# A nanobody against a bacterial cupin domain-containing protein

The nanobody covered a loop-rich surface of a bacterial cupin domain-containing protein, where aromatic rings lay among acidic and basic side chains. Nothing was measured experimentally: all structures and binding effects were computational predictions.

Target sequence: MGVIHRKLPGKYEWENTDLVTYDKPTVKGVSKRVLIGPKDGATGIAMRYFEVQPGGSSAFEHHPEIHQVYVLMGRGKVLLGTEWHQIAEGDVVYIEPDEQHQLQAAPDAPLGFICVAPKP

Starting nanobody: EVQLAESGGGLVEPGGSLRLSCAASGRTSRIYQMGWGRQAPGKQRELVATISSRGITGYVDSVKGRFTISRDNAKNTVYLQMNSLKPEDTAVYYCNAGLRDDDDYGDESWGQGTQVTVSS

Modelled complex:
């Protein structure tokens, strides 16, 4: 049976989702919520919400699994391969297999995005 | 566990070269990415070069064209060839392994670090 996780009004929080925060030397100001994943019976693909605090950044990384990104709120930039691109609310991003990537929030605004990816 | 052993640091004049190496041991099947980070005095640690298990490389702008990362897959060893060194490259250099689990790429391992000093 499918599920609905309702978004809380005025917040980027969803019912029945857990907040995970990252505290690593090279990942700054990042939190994650799995919006649809294994505990919902979804297999093979996960939908996650990531929020990057102003001035923060995701990992500088590349891996075989693709990412499909929808910027839900805020603004920042994304590294695709060797070039940085400005992104903002409403933009969509495809990250290719093994493409170097990193997402950074603007210095004065957060960056919140949905990321759909295959499970590793 | 994944253990990382790096070597090759030292003192060099501006314009000189050094080659760092790092051998990975332990549960190396978890490694999806290896790389080199650096931390200058008073600064945050940053990854500067990465290489995937399939040999795809990535570099930050400040080292692009001067540093080359490579790997020997059979030995789980990565190398960082650093050419045209500048005083601003002075830092402790750390080998890094990005580690995967069932759900995401949330874990990592770091080596002990090797000092690189470029005297002006």

Numbering is sequential along each chain, rather than by an antibody scheme, and mutations always refer to the binder. Initially, CDR1 and CDR2 met the target's F60–H63 stretch, CDR2 also reached its D98 and Q100, and CDR3 lay against its K24, K32, E65, K119 and P120.

## R54→S/Y105→P

Relative to the starting design, R54→S/Y105→P weakened predicted binding. In CDR2, R54 had formed a salt bridge with target D98, while Y105 in CDR3 had contacted target H63, E65 and P120. Both side chains were replaced by much smaller ones, and the design had no reliable pose to show which mattered.

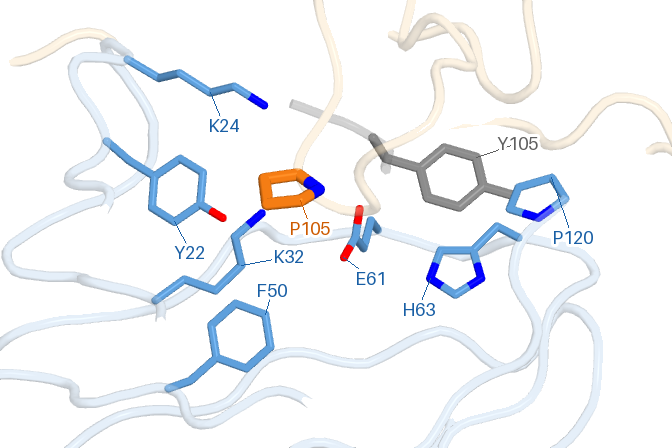
Y105→P near target E61, H63 and P120, with the old side chain gray, the new one orange and target residues blue. These views use one predicted model apiece and draw its polar contacts as dashes; the text counts only contacts that most of the models share.

## Y105→P

The takeaway for Y105→P alone was that predicted binding deteriorated. Again the pose was uncertain. Proline could not supply tyrosine's hydrogen bond to target E65, and its ring may have restricted the CDR3 backbone unfavorably.

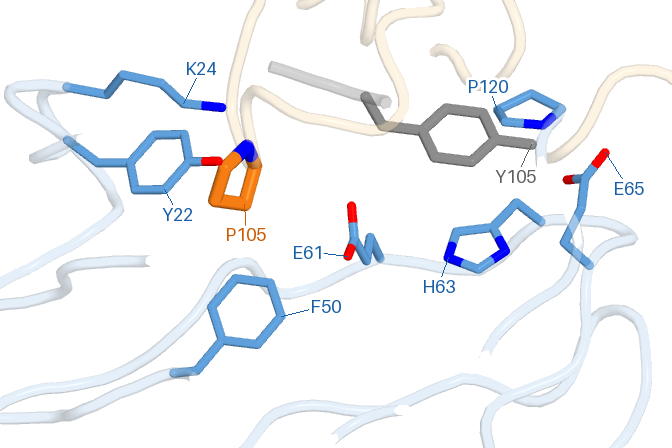
Y105→P near target H63, E65 and P120.

## I51→T/D103→E

The I51→T/D103→E pair was roughly neutral for predicted affinity and was not kept. Either residue at CDR2 position 51 only grazed target H62. In CDR3, position 103 traded a salt bridge with target K119 for packing against P38, suggesting that the bridge was dispensable.

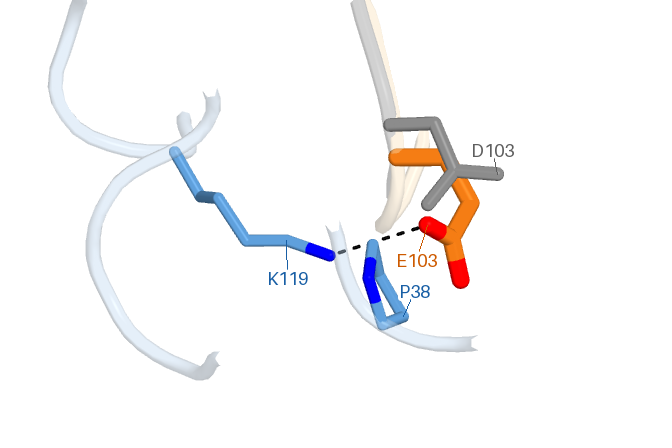
D103→E with target P38 and K119.

## T28→I/R54→L

Against the running best, T28→I/R54→L had the advantage in predicted binding and was carried forward. Position 28 in CDR1 made no lasting contact before or after. Leucine gave up arginine's salt bridge and hardly reached target D98, while binder D103 moved from target K119 to Y22 and K32. That rearrangement may have helped, but neither mutation could be credited individually.

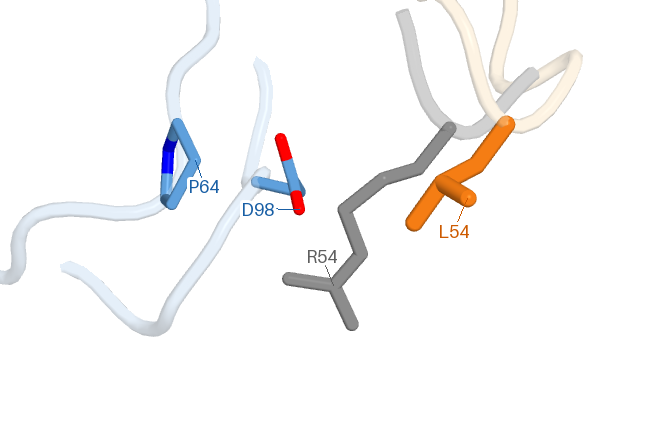
R54→L with target P64 and D98.

## S52→Y/Y59→W

With S52→Y/Y59→W, modelled binding fell far below the running best, and no dependable pose emerged. Both mutations enlarged CDR2 residues. Y59 had only brushed target F60, but S52 had nestled against target H62 with a backbone hydrogen bond, where a tyrosine ring may not have fitted.

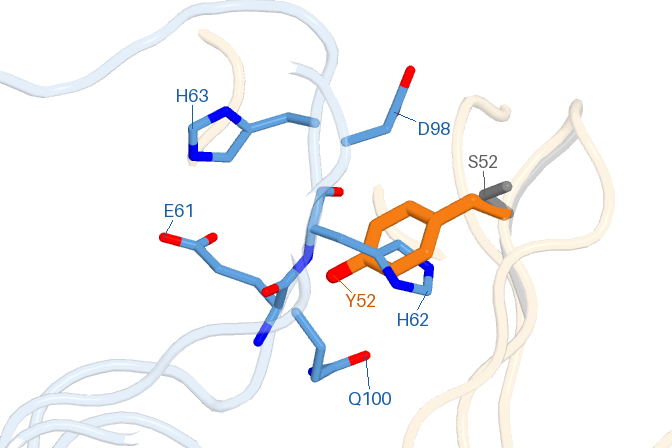
S52→Y near target H62, H63, D98 and Q100.

## T50→V/G106→V

For T50→V/G106→V, the prediction was weaker binding, with an unresolved pose. Valine resembled CDR2's T50 in shape but lacked the hydroxyl that had bonded to target Q100. It may also have stiffened CDR3 at G106, which had skimmed target K24.

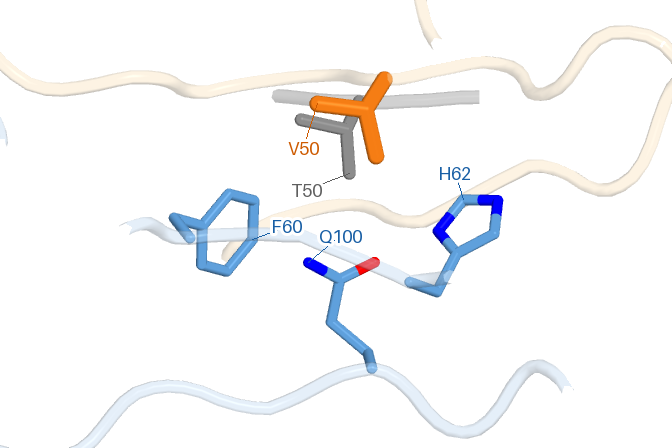
T50→V with target F60, H62 and Q100.

## I28→T/Y105→F

The I28→T/Y105→F substitutions reduced predicted affinity. Position 28 remained without a steady partner. In this model of the running best, Y105 lay against target Y22, V27, F50 and A59. Phenylalanine kept those contacts and a backbone bond to target K24, adding V30 and S58, so the contacts did not explain the decline.

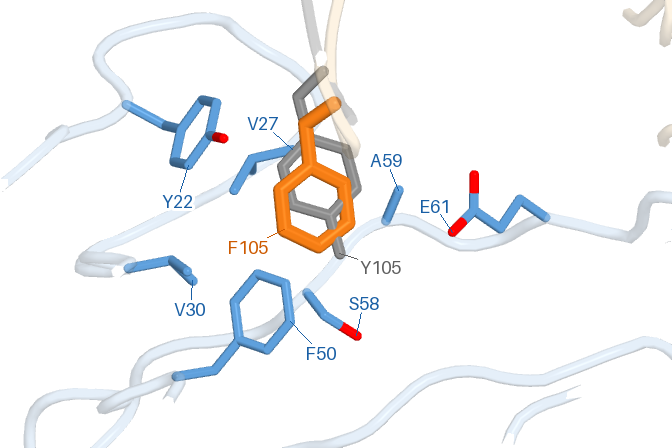
Y105→F among target Y22, V27, V30, F50, S58 and A59.

## I51→K/R100→N

Between I51→K/R100→N and the running best, predicted binding favored the running best by far. The design could not be placed reliably. Asparagine lacked the charge for the salt bridge between CDR3's R100 and target E65, and lysine at the barely contacting position 51 may have disturbed the nanobody's own packing.

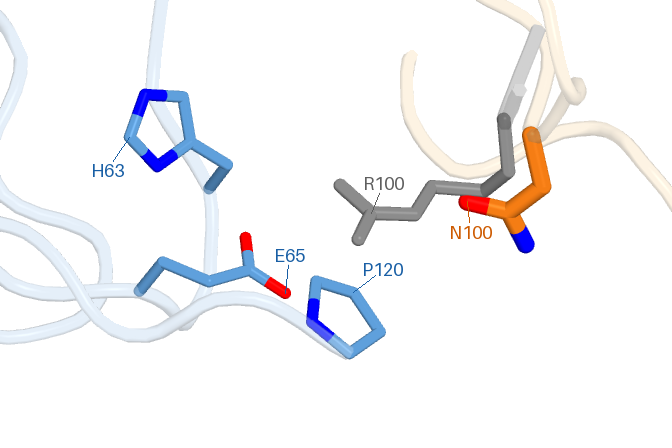
R100→N near target H63, E65 and P120.

## S52→H

Relative to the running best, S52→H sharply weakened predicted binding and left the pose uncertain. This single mutation showed that position 52 was sensitive in its own right. As with tyrosine, a ring probably needed more room than serine's niche against target H62 offered.

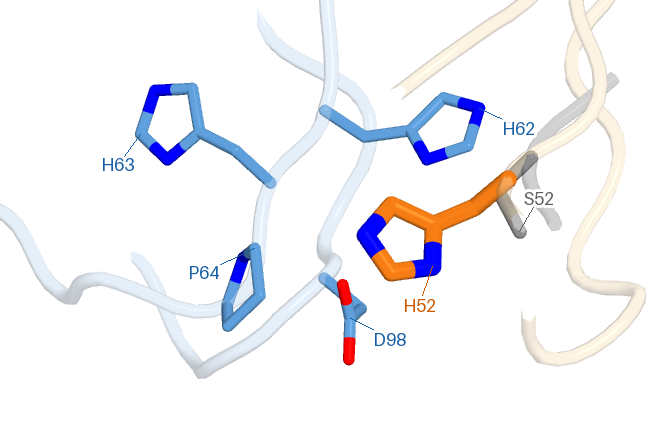
S52→H near target H62, H63, P64 and D98.

## Y59→L/R100→I

The takeaway for Y59→L/R100→I was poorer computed binding, without a trustworthy pose. Binder Y59 had made little contact, whereas isoleucine, like asparagine, could not form R100's salt bridge with target E65. This suggested a role for the positive charge, although R100 was never mutated alone.

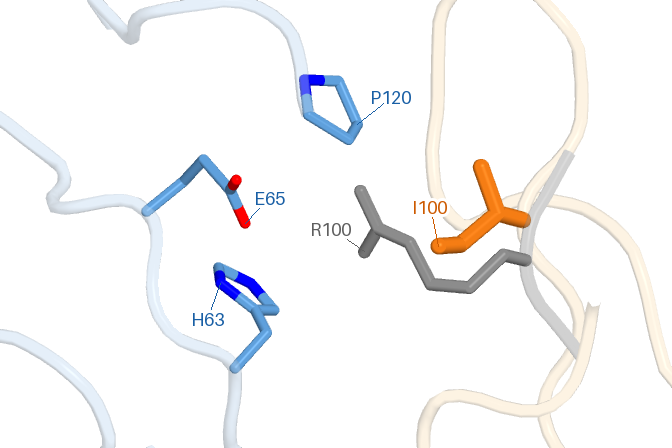
R100→I near target H63, E65 and P120.

## I56→S/G106→Y

The I56→S/G106→Y pair enhanced predicted affinity and became the running best. In CDR2, serine replaced hydrophobic packing against target D98 with a hydrogen bond, a natural match for a carboxylate, and binder S52 also bonded to D98. In CDR3, tyrosine added packing against target Y22 and a backbone bond to K24, while binder D103 lost its contacts with Y22 and K32. Either mutation could have driven the gain.

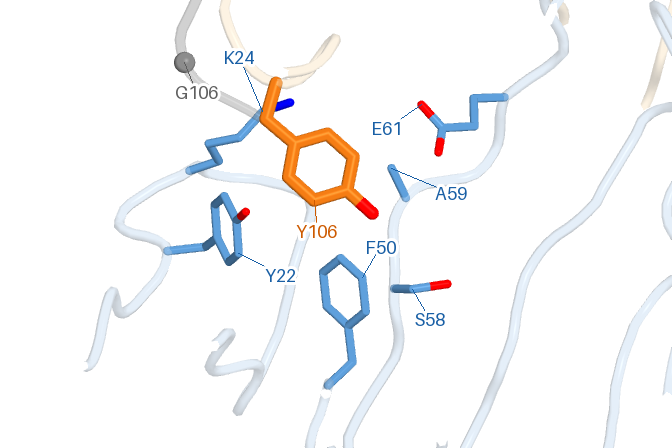
G106→Y among target Y22, K24, F50 and A59.

## Y105→L

Against the running best, Y105→L won on predicted binding and was retained. Tyrosine, by then against target E65 and P120, gave way to leucine against target V20. Binder Y106 lost its backbone bond to target K24, but D104 gained one to K32, plus a salt bridge with R48. With Y106 supplying a ring, leucine may have let CDR3 settle better, without proline's backbone constraint.

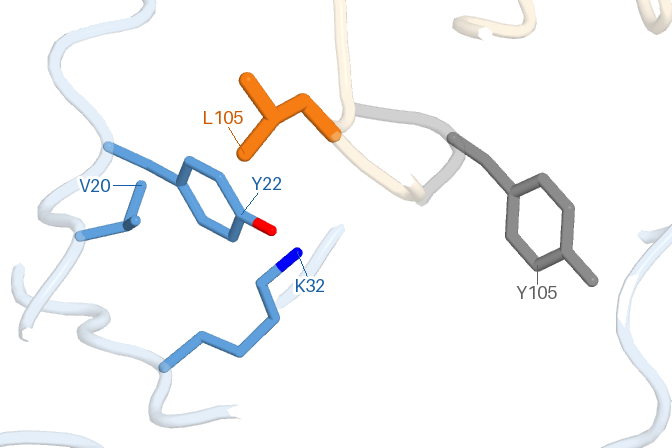
Y105→L with target V20, Y22 and K32.

## D104→G

With D104→G, predicted binding deteriorated steeply relative to the running best. The backbone hydrogen bond to target K32 survived, but the salt bridges with K32 and R48 vanished. This basic patch appeared to need the carboxylate, though glycine's flexibility may have added to the cost.

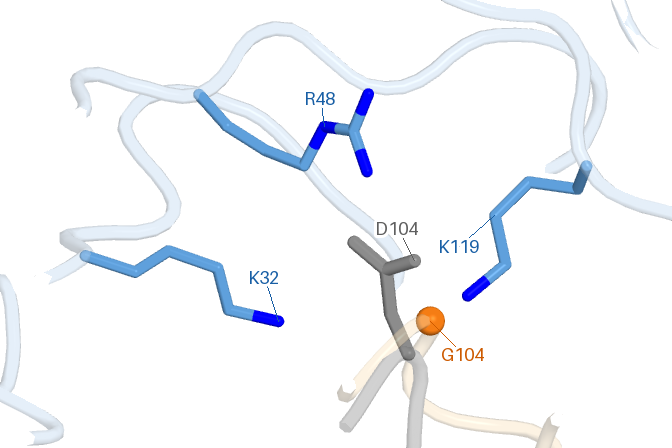
D104→G with target K32, R48 and K119.

## L54→F/Y59→E

For L54→F/Y59→E, the computed result was weaker binding. Phenylalanine touched target P64 and D98 as leucine had, and position 59 still only grazed target F60. Framework R45 lost contact with target T26, but the contacts offered no clear cause.

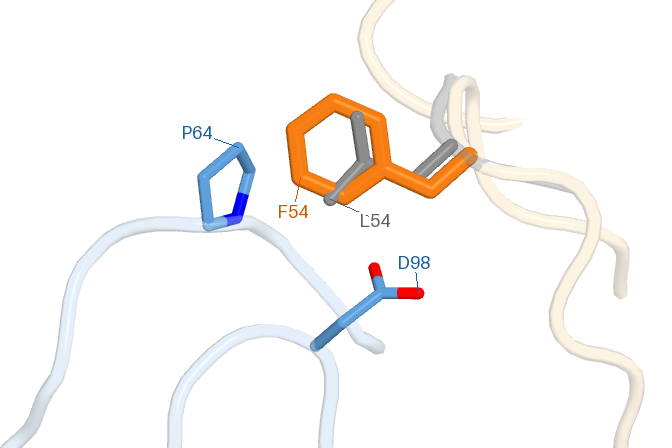
L54→F with target P64 and D98.

## G58→I

The G58→I substitution greatly reduced predicted affinity. Isoleucine packed against target F60, H62 and Q100, which this CDR2 glycine had scarcely touched. However, binder T50 lost its packing on H62 and its hydrogen bond to Q100, and binder V60 lost target F60. The added bulk apparently displaced better contacts than it made.

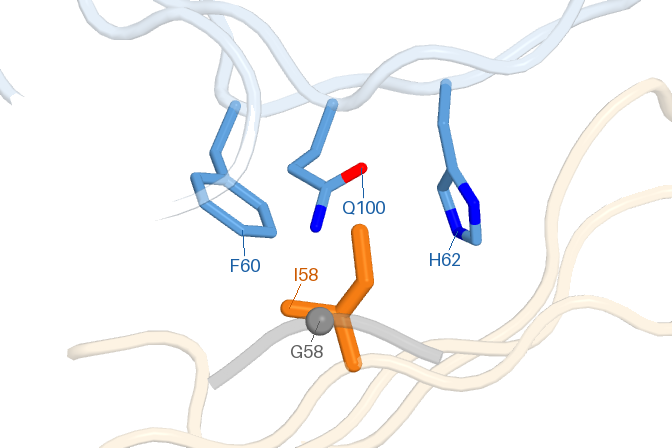
G58→I with target F60, H62 and Q100.

## S52→A/L54→I

Between S52→A/L54→I and the running best, the latter led by a wide margin in predicted binding. Alanine still touched target H62, but the hydrogen bonds from position 52 to H62 and D98 disappeared, as did binder S56's bond to D98. Isoleucine lost leucine's contact with target P64. Smallness alone seemed insufficient at position 52, although the two mutations were not separated.

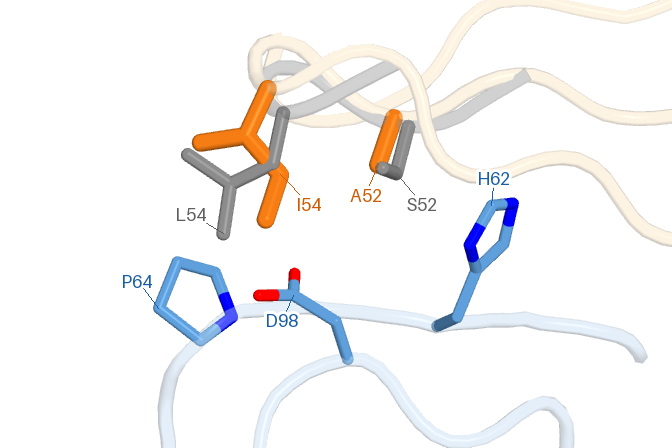
S52→A/L54→I with target H62, P64 and D98.

## I51→T/Y59→L

Relative to the running best, I51→T/Y59→L lowered predicted binding. Both positions remained marginal, beside target H62 and F60 respectively, and a reshuffle around target T26 explained little. Since I51→T had been tolerated in an earlier pair, Y59→L was the likelier cause, perhaps through weaker support for CDR2.

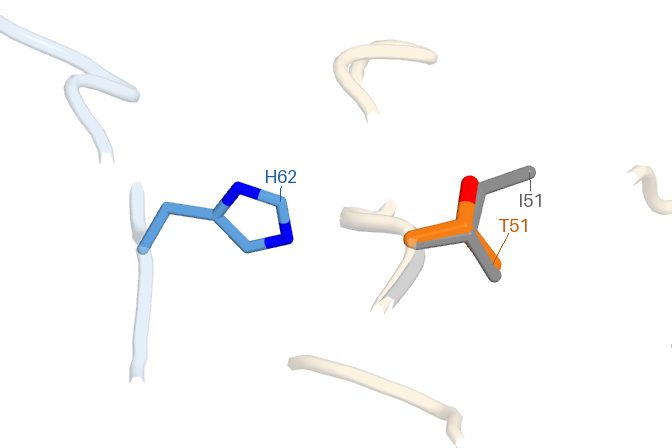
I51→T with target H62.

## D103→E

The takeaway for D103→E was that predicted binding held steady, so the running best stayed. Both acids barely reached target K32, and the extra methylene apparently made little difference at this peripheral position.

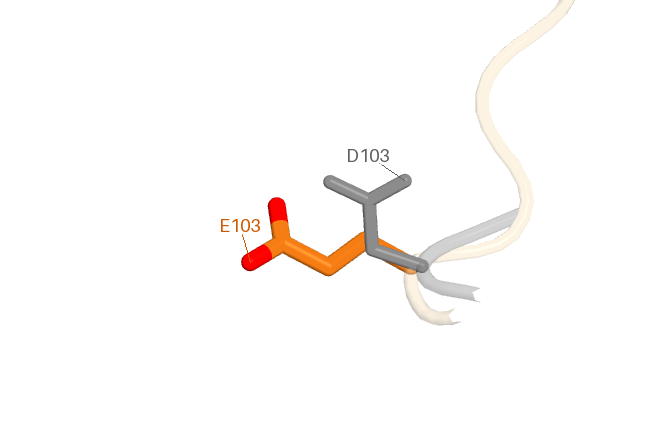
D103→E, with no target residue close enough to be drawn.

## The resulting nanobody

The best design overall carried T28→I/R54→L/I56→S/Y105→L/G106→Y. It was predicted to bind far better than the start, with a confidently modelled interface.

Final sequence: EVQLAESGGGLVEPGGSLRLSCAASGRISRIYQMGWGRQAPGKQRELVATISSLGSTGYVDSVKGRFTISRDNAKNTVYLQMNSLKPEDTAVYYCNAGLRDDDDLYDESWGQGTQVTVSS

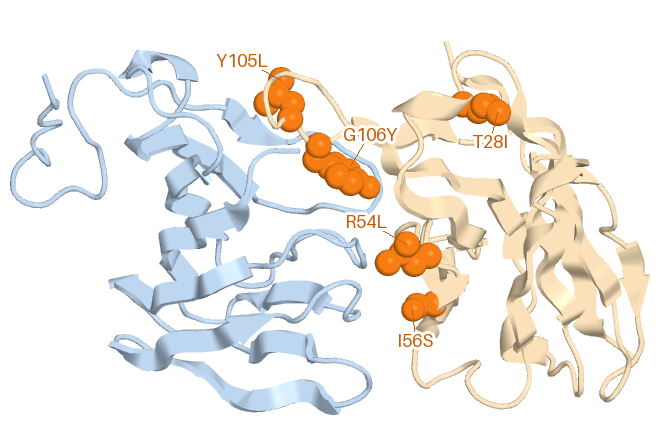
The final complex, with the target pale blue, the binder pale orange and side chains that differ from the start as orange spheres.

## What this target wants from a binder

Around target F60, H62, D98 and Q100, the predictions favored compact CDR2 residues: hydroxyls at binder positions 50, 52 and 56, and glycine at 58. Binder L54 covered target P64, while the unmutated Y32 and Q33 hydrogen-bonded to the target's F60–H62 stretch.

In CDR3, they favored an acid at 104 facing target K32 and R48, and probably arginine at 100 facing E65. Leucine at 105 suited target V20, alongside tyrosine at 106 against Y22, K24, V27 and A59. Position 103 accepted either acid.

The predictions argued against bulk at binder positions 52 and 58, proline at 105 and loss of the acid at 104. Replacing Y59 also looked risky, though it was only tried in pairs. Preserving the hydrogen bonds and charge pairing at the center of the site appeared more useful than simply adding contacts.